# Nanobody variants against a DUF1871 domain-containing protein

The target is a DUF1871 domain-containing protein from Bacillota, and the sequence used here may represent a single domain of it. Its site spans helices and loops, and combines acidic side chains with aromatic and aliphatic ones. The binder is a 126-residue nanobody (VHH). All structures and binding outcomes described here are computational predictions, and none has been measured.

Target sequence: MKYNKIEKIINDWDPINLFPYSPPDEYRTEIEKIYNSCDKVCDKEALGRLIYKVFVDEFGDDVFKFNVNKCVEIAGLILSEDTL

Starting nanobody sequence: QVQLVESGGGPVEAGGSLRLSCAASGRDFDNYDIAWFRQAPGKEREFLSVLRLISGRESIADSVKGRFTMSRDPAKITVYLQMNGLKPEDTAVYYCAAGRIGKISRLKLESHYADWGQGTQVTVSS

Predicted starting complex, target first:
Amino acid sequence: MKYNKIEKIINDWDPINLFPYSPPDEYRTEIEKIYNSCDKVCDKEALGRLIYKVFVDEFGDDVFKFNVNKCVEIAGLILSEDTL
Amino acid sequence: QVQLVESGGGPVEAGGSLRLSCAASGRDFDNYDIAWFRQAPGKEREFLSVLRLISGRESIADSVKGRFTMSRDPAKITVYLQMNGLKPEDTAVYYCAAGRIGKISRLKLESHYADWGQGTQVTVSS
Repeated sequence: MKYNKIEKIINDWDPINLFPYSPPDEYRTEIEKIYNSCDKVCDKEALGRLIYKVFVDEFGDDVFKFNVNKCVEIAGLILSEDTL
Repeated sequence: QVQLVESGGGPVEAGGSLRLSCAASGRDFDNYDIAWFRQAPGKEREFLSVLRLISGRESIADSVKGRFTMSRDPAKITVYLQMNGLKPEDTAVYYCAAGRIGKISRLKLESHYADWGQGTQVTVSS
């Protein structure tokens, strides 16, 4: 699992609408937590729940407005074997 | 890039109440956290409370919990700090500050807030 793939997916998603107002590495903490968990979690549903928890813990569920199903979609992109 | 003007400060007797106002100008306010800080003479600036405009969620420092509350006027870009049961140790310059929505861990930090008002003096007599 490549860090740069996760970084691109999360930054392109920009779920808090931080860009362009924030530095380009503002999601670094969230990306690192996802990256560090990916080798242990190969299940799309489990990784989706992890992504949800990471963003709610860092920003609050009053700011992070996506549901678990959206986070599972993002997990699917992260786990896909595409090498774009 | 948010302009902030505080008002409503002044002298008040111990046990009294004041309501401070923070009039904001600018755009995209729903994406801002608005906080109150204070600085007593000879002390460092102290976090009091923050209101997340997008949700209305309030967080209040333990030192003033139960006495101070925040609210906003939905018709205007104005945030209020209601202060009840005022004590002489509440004497300070009170500042409102604005920071763009970010991480919860940063809400009590001065560095989260890029835009500050000029302050309003509150003086509580015994």

Residues are numbered sequentially along each chain, without an antibody numbering scheme. The helical part of the site comprises target Glu26, Tyr27, Thr29, Glu30 and Asp57 to Phe59. Loops supply Ile16 to Leu18, Tyr21, Ser22 and Gly60 to Val63. All mutations are in the nanobody. Each variant is built on the incumbent, the best design so far, and compared with it.

## 1. Positions 54, 55, 101 and 106

The variant is p.Ile54Tyr + p.Ser55Gly + p.Ile101Val + p.Arg106Asn. In CDR2, Ile54 grazes target Asp62 and Val63, while Ser55 hydrogen-bonds to Asp62 and rests against it. In CDR3, Ile101 leans on target Val63 and Arg106 forms a salt bridge with target Glu26.

Together, the mutations are predicted to destabilize the complex severely, and the starting design stays. No reliable binding geometry emerges. Losing the serine hydroxyl and a positive charge beside an acidic surface may contribute, but the four changes cannot be separated.

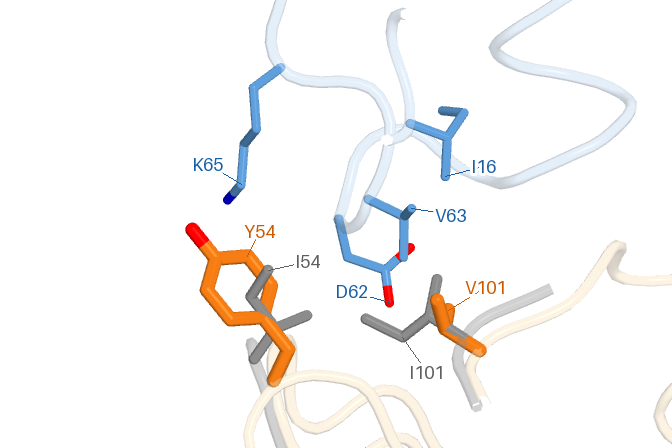
Close-up of p.Ile101Val and p.Ile54Tyr near target Ile16, Asp62, Val63 and Lys65, with old side chains in gray, new ones in orange and target residues in blue. These views use one predicted model apiece and draw its polar contacts as dashes; only those that persist from model to model count as bonds in the text.

## 2. Position 57

The mutation p.Arg57His replaces a CDR2 arginine that forms salt bridges with target Asp61 and Asp62 and lies against the latter.

This variant is predicted to bind more weakly and is not kept. His57 only brushes target Asp62. Histidine is shorter than arginine and mostly uncharged at neutral pH, so it probably lacks both the reach and the charge to engage these aspartates.

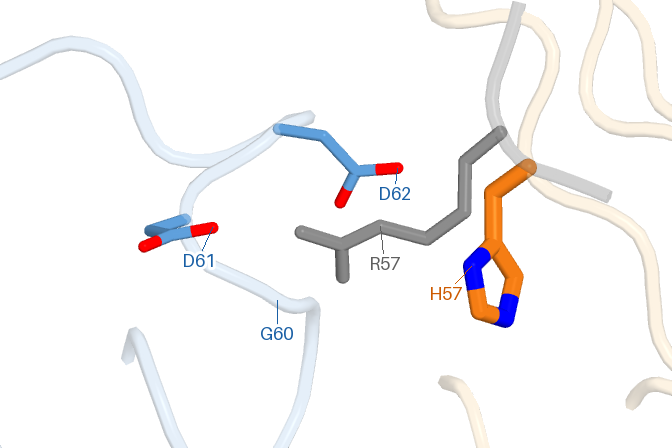
Close-up of p.Arg57His with target Gly60, Asp61 and Asp62.

## 3. Positions 52, 100, 104 and 106

This variant carries p.Arg52Gly + p.Arg100Thr + p.Ile104Phe + p.Arg106Lys. Arg52 in CDR2 hydrogen-bonds to the backbone of target Phe59, pairs with Asp62 and contacts Val63. In CDR3, Arg100 lies against target Tyr21 and Arg106 pairs with target Glu26. Ile104 makes a backbone-to-backbone hydrogen bond with target Glu58 and rests on Phe59.

The result is a far poorer predicted binder, which leaves the incumbent in place. Its position on the target cannot be modelled with confidence. Glycine can supply none of the side-chain interactions of Arg52, a plausible cost, although any of the other mutations may share responsibility.

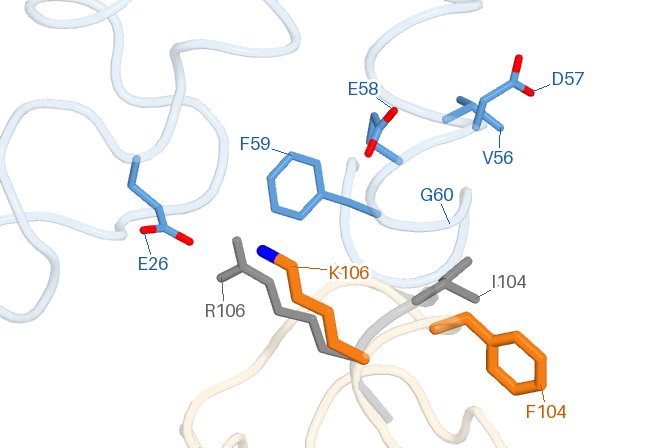
Close-up of p.Ile104Phe and p.Arg106Lys, with the variant laid onto the earlier design's pose, near target Glu26 and Val56 to Gly60.

## 4. Position 100

The mutation p.Arg100Lys changes the CDR3 residue that lies against target Tyr21, while preserving its positive charge.

The exchange is predicted to weaken binding and is dropped. Lys100 still touches target Tyr21, so the contacts alone do not explain the loss. One possibility is that arginine's flat guanidinium group suits an aromatic ring better than lysine's compact amino group does.

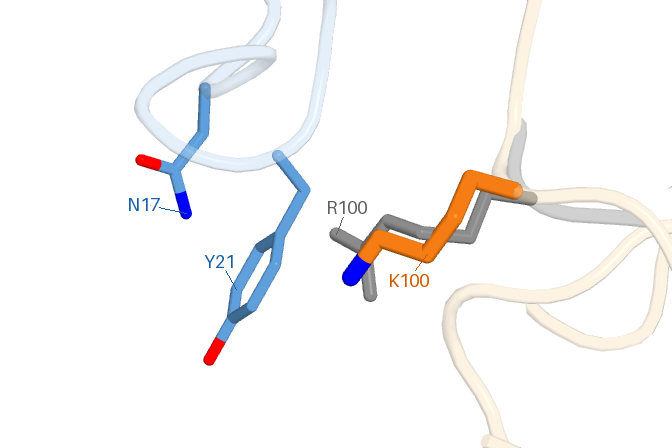
Close-up of p.Arg100Lys with target Asn17 and Tyr21.

## 5. Positions 102 and 104

Both mutations in p.Gly102Pro + p.Ile104Leu fall in CDR3. Gly102 makes only glancing contact with target Phe59. Ile104 rests on the same ring, and its backbone bonds to that of target Glu58.

The pair is predicted to destabilize the complex greatly and is not adopted. Pro102 still skims target Phe59, and Leu104 keeps the backbone bond while contacting Phe59 and Gly60. In CDR2, Arg57 loses its salt bridge to target Asp61. Proline may restrict a loop shape that glycine permits and shift the nanobody, but its effect is not isolated from that of leucine.

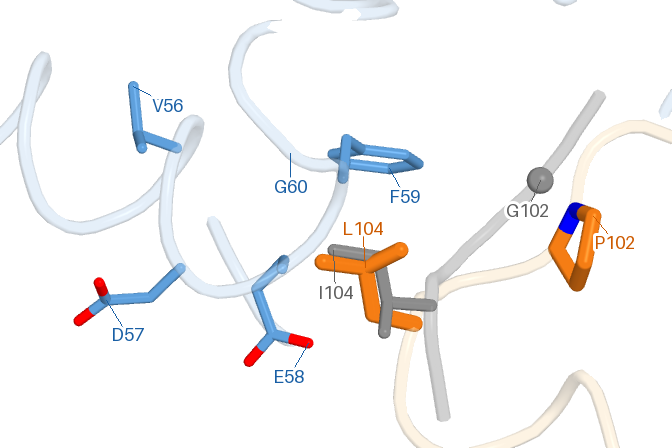
Close-up of p.Ile104Leu and p.Gly102Pro with target Val56 to Gly60.

## 6. Positions 54, 55, 100 and 103

Here the variant is p.Ile54Thr + p.Ser55Gly + p.Arg100Asp + p.Lys103Arg. Ile54 grazes target Asp62 and Val63, Ser55 hydrogen-bonds to target Asp62, and Arg100 contacts target Tyr21. Lys103 in CDR3 hydrogen-bonds to target Thr29, pairs with Glu30 and lies against Phe59.

This combination is predicted to bind much more weakly, so none of it is carried forward. Thr54 remains peripheral, Gly55 loses the hydrogen bond, and Asp100 has no lasting contact with the target. Arg103 forms salt bridges with target Glu26, Glu30 and Glu58, bonds to the Glu26 backbone, and rests against Glu58 and Phe59. The losses at 55 and 100, with an added negative charge near an acidic site, may outweigh these gains.

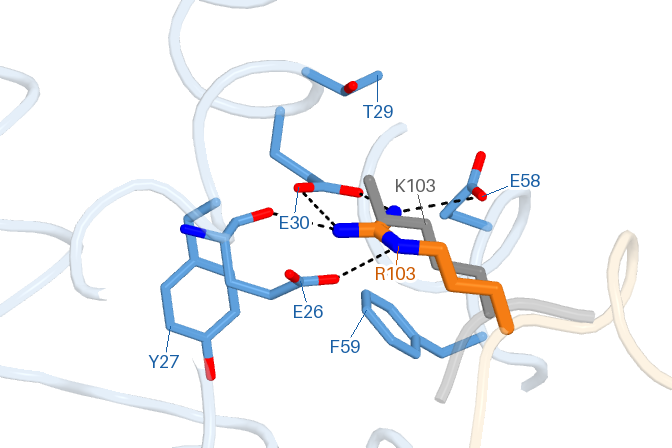
Close-up of p.Lys103Arg with target Glu26, Thr29, Glu30, Glu58 and Phe59.

## 7. Positions 31 and 103

In p.Asn31Arg + p.Lys103Arg, the first mutation replaces a CDR1 residue with no persistent target contact. The second again replaces the lysine that engages target Thr29, Glu30 and Phe59.

The variant is predicted to bind more tightly and becomes the incumbent. Arg31 hydrogen-bonds to the backbone of target Ile16 and Asn17. Arg103 gives up the bond to target Thr29, but bridges Glu26, Glu30 and Glu58, bonds to the Glu26 backbone and stays against Phe59. Arginine's length and broad hydrogen-bonding tip probably suit both backbone carbonyls and clustered carboxylates, though neither mutation can be credited alone.

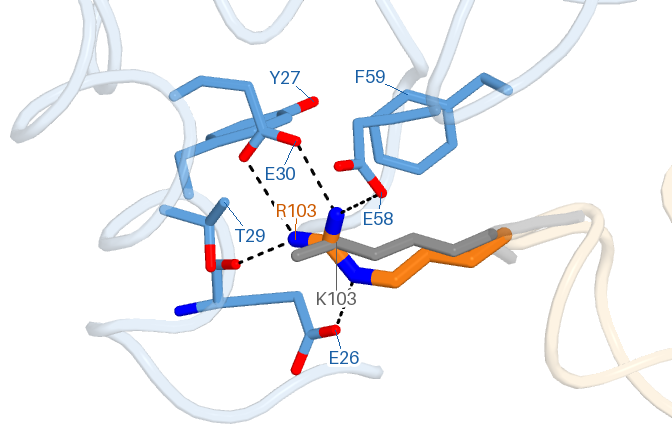
Close-up of p.Lys103Arg with target Glu26, Tyr27, Glu30, Glu58 and Phe59.

## 8. Position 101

The mutation p.Ile101Val removes one carbon from the CDR3 side chain that leans on target Val63.

Predicted binding is essentially unchanged, and the incumbent keeps Ile101. Val101 maintains the contact with target Val63, suggesting that either branched hydrophobic residue fits here. This mutation alone is therefore unlikely to explain the outcome of variant 1.

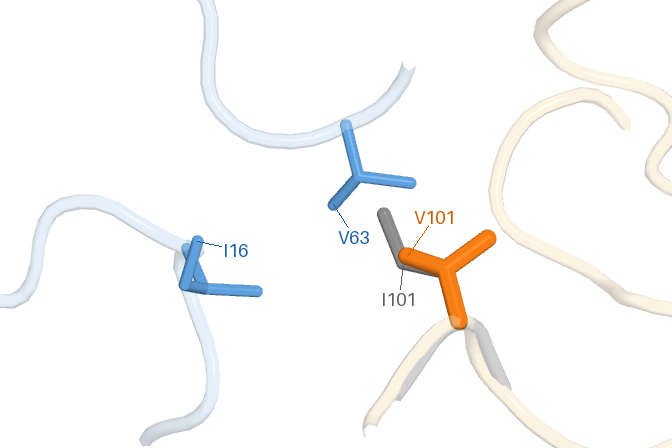
Close-up of p.Ile101Val with target Ile16 and Val63.

## 9. Positions 28 and 57

The variant p.Asp28Arg + p.Arg57Tyr alters CDR1 and CDR2. Asp28 lightly touches target Tyr21, while Arg57 pairs with target Asp61 and Asp62.

These changes are predicted to weaken binding sharply and are discarded. The model finds no dependable arrangement for the complex. Tyrosine cannot form the salt bridges of Arg57, a cost consistent with variant 2, but the charge reversal at 28 may also matter.

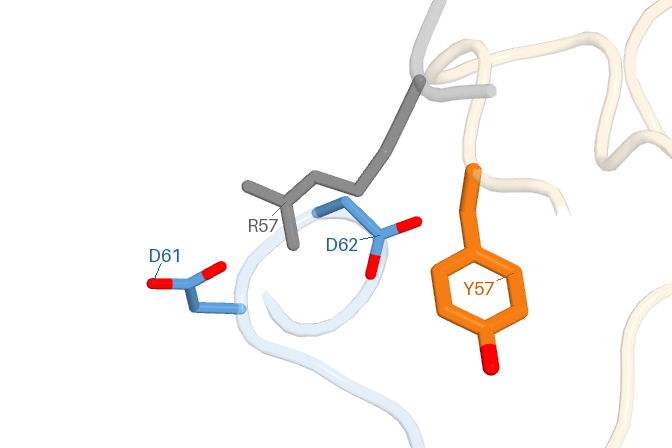
Close-up of p.Arg57Tyr with target Asp61 and Asp62.

## 10. Position 100

With p.Arg100Phe, an aromatic ring replaces the arginine lying against target Tyr21.

The variant is predicted to bind about as well as the incumbent, which is retained. Phe100 contacts target Leu18 as well as Tyr21, and nanobody Asp28 gains a hydrogen bond to Tyr21. Because phenylalanine matches arginine while lysine falls short, a flat packing surface seems more important here than positive charge.

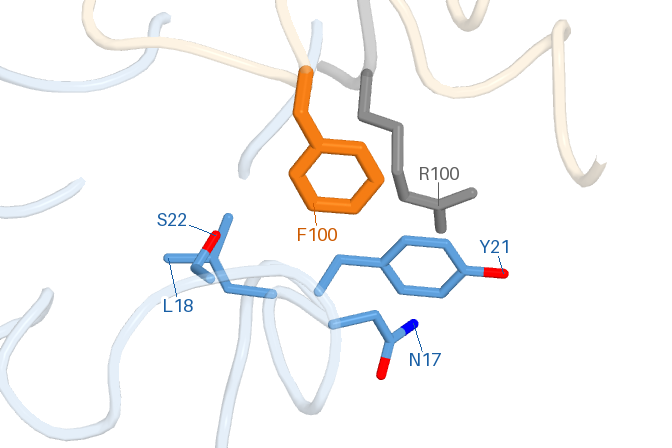
Close-up of p.Arg100Phe with target Asn17, Leu18, Tyr21 and Ser22.

## 11. Position 103

The mutation p.Arg103Tyr replaces the arginine that bridges target Glu26, Glu30 and Glu58, bonds to the Glu26 backbone and contacts Phe59.

It yields a poorer predicted binder, and Arg103 stays. Tyr103 keeps the backbone bond, hydrogen-bonds to target Glu30, and lies against Thr29, Glu30, Glu58 and Phe59. Nanobody Ile104 also gains packing against target Glu58. The salt bridges are gone, however, and extra packing apparently cannot replace a positive charge among these glutamates.

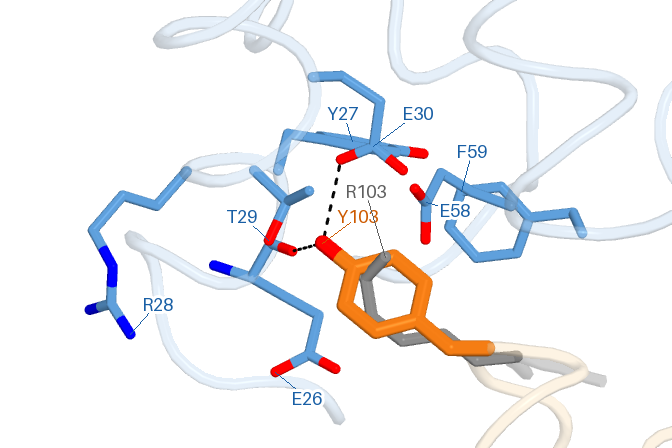
Close-up of p.Arg103Tyr with target Glu26, Thr29, Glu30, Glu58 and Phe59.

## 12. Positions 57 and 102

This variant combines p.Arg57Tyr + p.Gly102Glu. Arg57 forms salt bridges with target Asp61 and Asp62, and Gly102 just reaches target Phe59.

The combination is predicted to destabilize the complex severely, so the incumbent stands. No well-defined pose is obtained. Removing a positive charge and adding a negative one probably suits this acidic site poorly, and glutamate may also crowd the space at 102. The individual contributions remain unresolved.

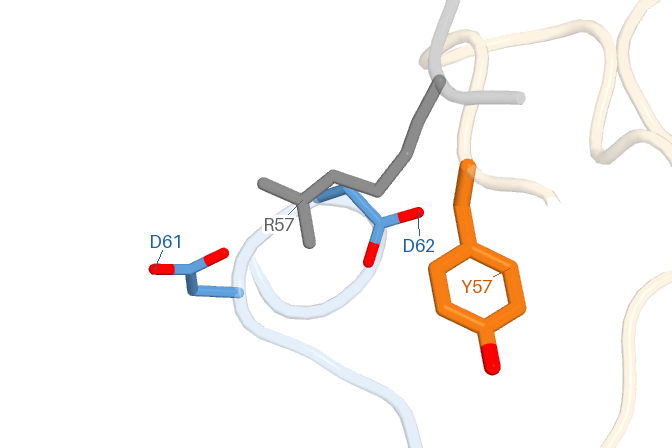
Close-up of p.Arg57Tyr beside target Asp61 and Asp62.

## 13. Positions 34, 100, 104 and 108

The variant is p.Ile34Val + p.Arg100Phe + p.Ile104Val + p.Lys108Arg. Neither Ile34 in CDR1 nor Lys108 in CDR3 contacts the target consistently. Arg100 lies against target Tyr21. Ile104 bonds to the backbone of target Glu58 and, in this incumbent, contacts Phe59 and Gly60.

The set is predicted to strengthen binding, and all four mutations are carried forward. Phe100 again meets target Leu18 and Tyr21, and nanobody Asp28 again bonds to Tyr21. Val104 keeps the backbone bond and the contact with target Phe59, but no longer packs against Gly60. Val34 and Arg108 make no sustained target contact. Since Phe100 alone is neutral, the gain presumably involves the other mutations, perhaps through loop shape, but the contacts do not identify its source.

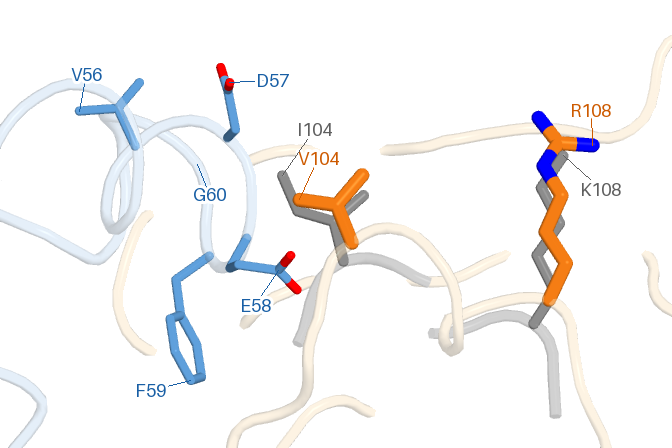
Close-up of p.Ile104Val and p.Lys108Arg, with target Val56 to Gly60.

## 14. Position 114

The mutation p.Ala114Asn changes a CDR3 residue that has no regular contact with the target.

It is predicted to leave binding about the same and is not adopted. Asn114 also stays clear of the target, which probably explains why a larger, polar side chain makes little difference.

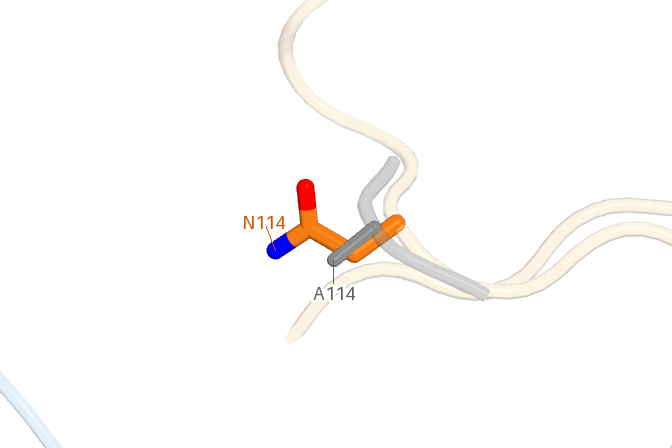
Close-up of p.Ala114Asn, with no target residue near enough to be drawn.

## 15. Position 106

The mutation p.Arg106Glu reverses a charge in CDR3. Arg106 pairs with target Glu26 in the starting design, but has no persistent target contact in the incumbent.

The reversal is predicted to stabilize the complex, and the variant becomes the incumbent. Glu106 makes no lasting target contact either, while Arg103 gains packing against target Glu58. The benefit seems indirect and is not fully explained by the contacts. An acidic residue might help settle this arginine-rich loop.

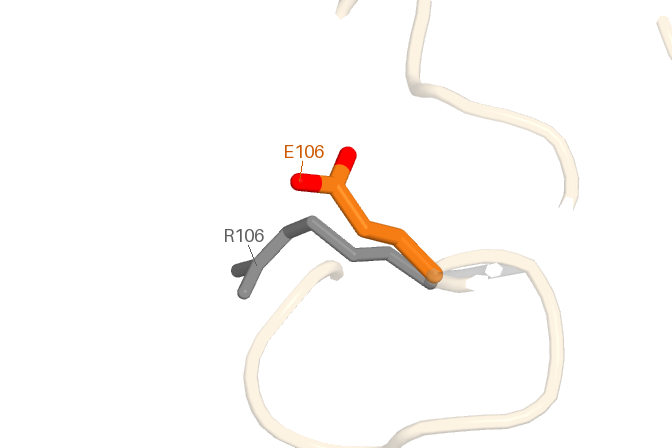
Close-up of p.Arg106Glu, with no target residue near enough to be drawn.

## 16. Positions 54 and 55

Both mutations in p.Ile54Leu + p.Ser55Val lie in CDR2. Ile54 grazes target Val63, and Ser55 hydrogen-bonds to target Asp62 and rests against it.

The variant is predicted to bind more weakly and is set aside. Leu54 remains marginal, and Val55 contacts target Asp62 and Val63 without a hydrogen bond. Arg52 loses its salt bridge to target Asp62, while Arg57 loses its bridge to Asp61 and its packing against Asp62. Ile101 gains contact with target Val63, but Glu106 comes close to the like-charged target Glu26. The serine hydroxyl may help organize the polar network around target Asp62, although the change at 54 cannot be excluded as a cause.

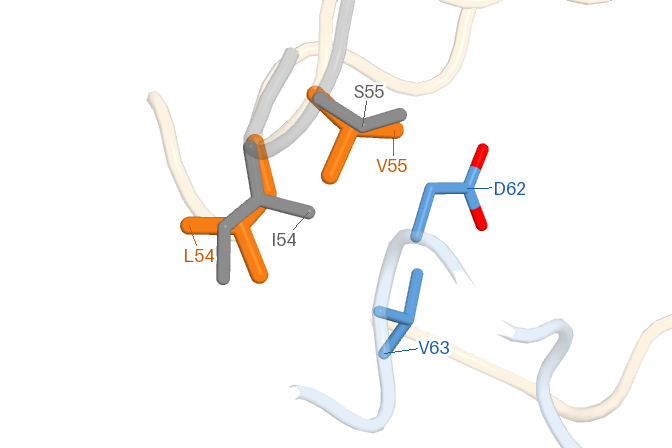
Close-up of p.Ser55Val and p.Ile54Leu with target Asp62 and Val63.

## The best design and what the target favors

The best design overall is variant 15, which carries p.Asn31Arg + p.Ile34Val + p.Arg100Phe + p.Lys103Arg + p.Ile104Val + p.Arg106Glu + p.Lys108Arg. It is a far better predicted binder than the starting design, and its interface is modelled with confidence.

Final nanobody sequence: QVQLVESGGGPVEAGGSLRLSCAASGRDFDRYDVAWFRQAPGKEREFLSVLRLISGRESIADSVKGRFTMSRDPAKITVYLQMNGLKPEDTAVYYCAAGFIGRVSELRLESHYADWGQGTQVTVSS

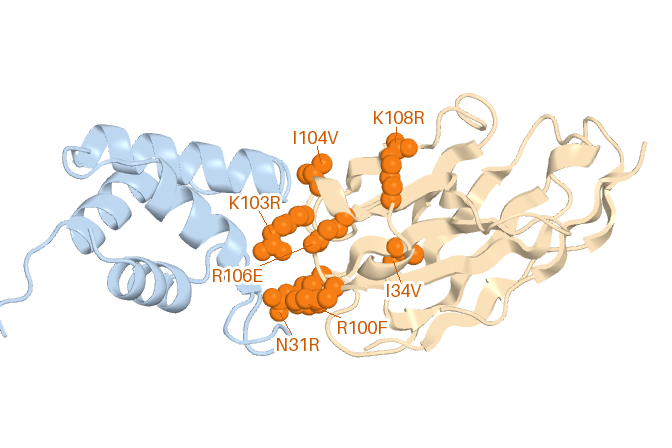
The whole final complex, with the target in pale blue, the nanobody in pale orange and side chains that differ from the start as orange spheres.

The predictions favor arginines that reach into the target's two acidic patches. In CDR2, Arg57 pairs with target Asp61 and Asp62, Arg52 engages Asp62 and the Phe59 backbone, and the small hydroxyl side chain of Ser55 bonds to Asp62. In CDR3, Arg103 bridges target Glu26, Glu30 and Glu58. Single mutations support arginine at 57 and 103, whereas the evidence for 52 and 55 comes from combined changes.

Around these charges, the models favor close packing and backbone hydrogen bonds. Position 100 suits a flat side chain, phenylalanine or arginine, against target Tyr21. Isoleucine or valine serves at 101, and the final Ile101 contacts target Ile16. Val104 rests on target Phe59 while pairing its backbone with that of Glu58. From CDR1, Asp28 bonds to target Tyr21, and Arg31 bonds to the Asn17 backbone and lies against Asn17 and Tyr21.

The predictions disfavor histidine at 57, lysine at 100 and tyrosine at 103. Every variant replacing Arg52, Ser55 or Gly102, or placing tyrosine at 57, is also a poorer predicted binder, though always with other mutations present. Positive charge appears useful where it directly engages the target, and is not favored everywhere: at 106, once that contact is gone, the predictions prefer glutamate.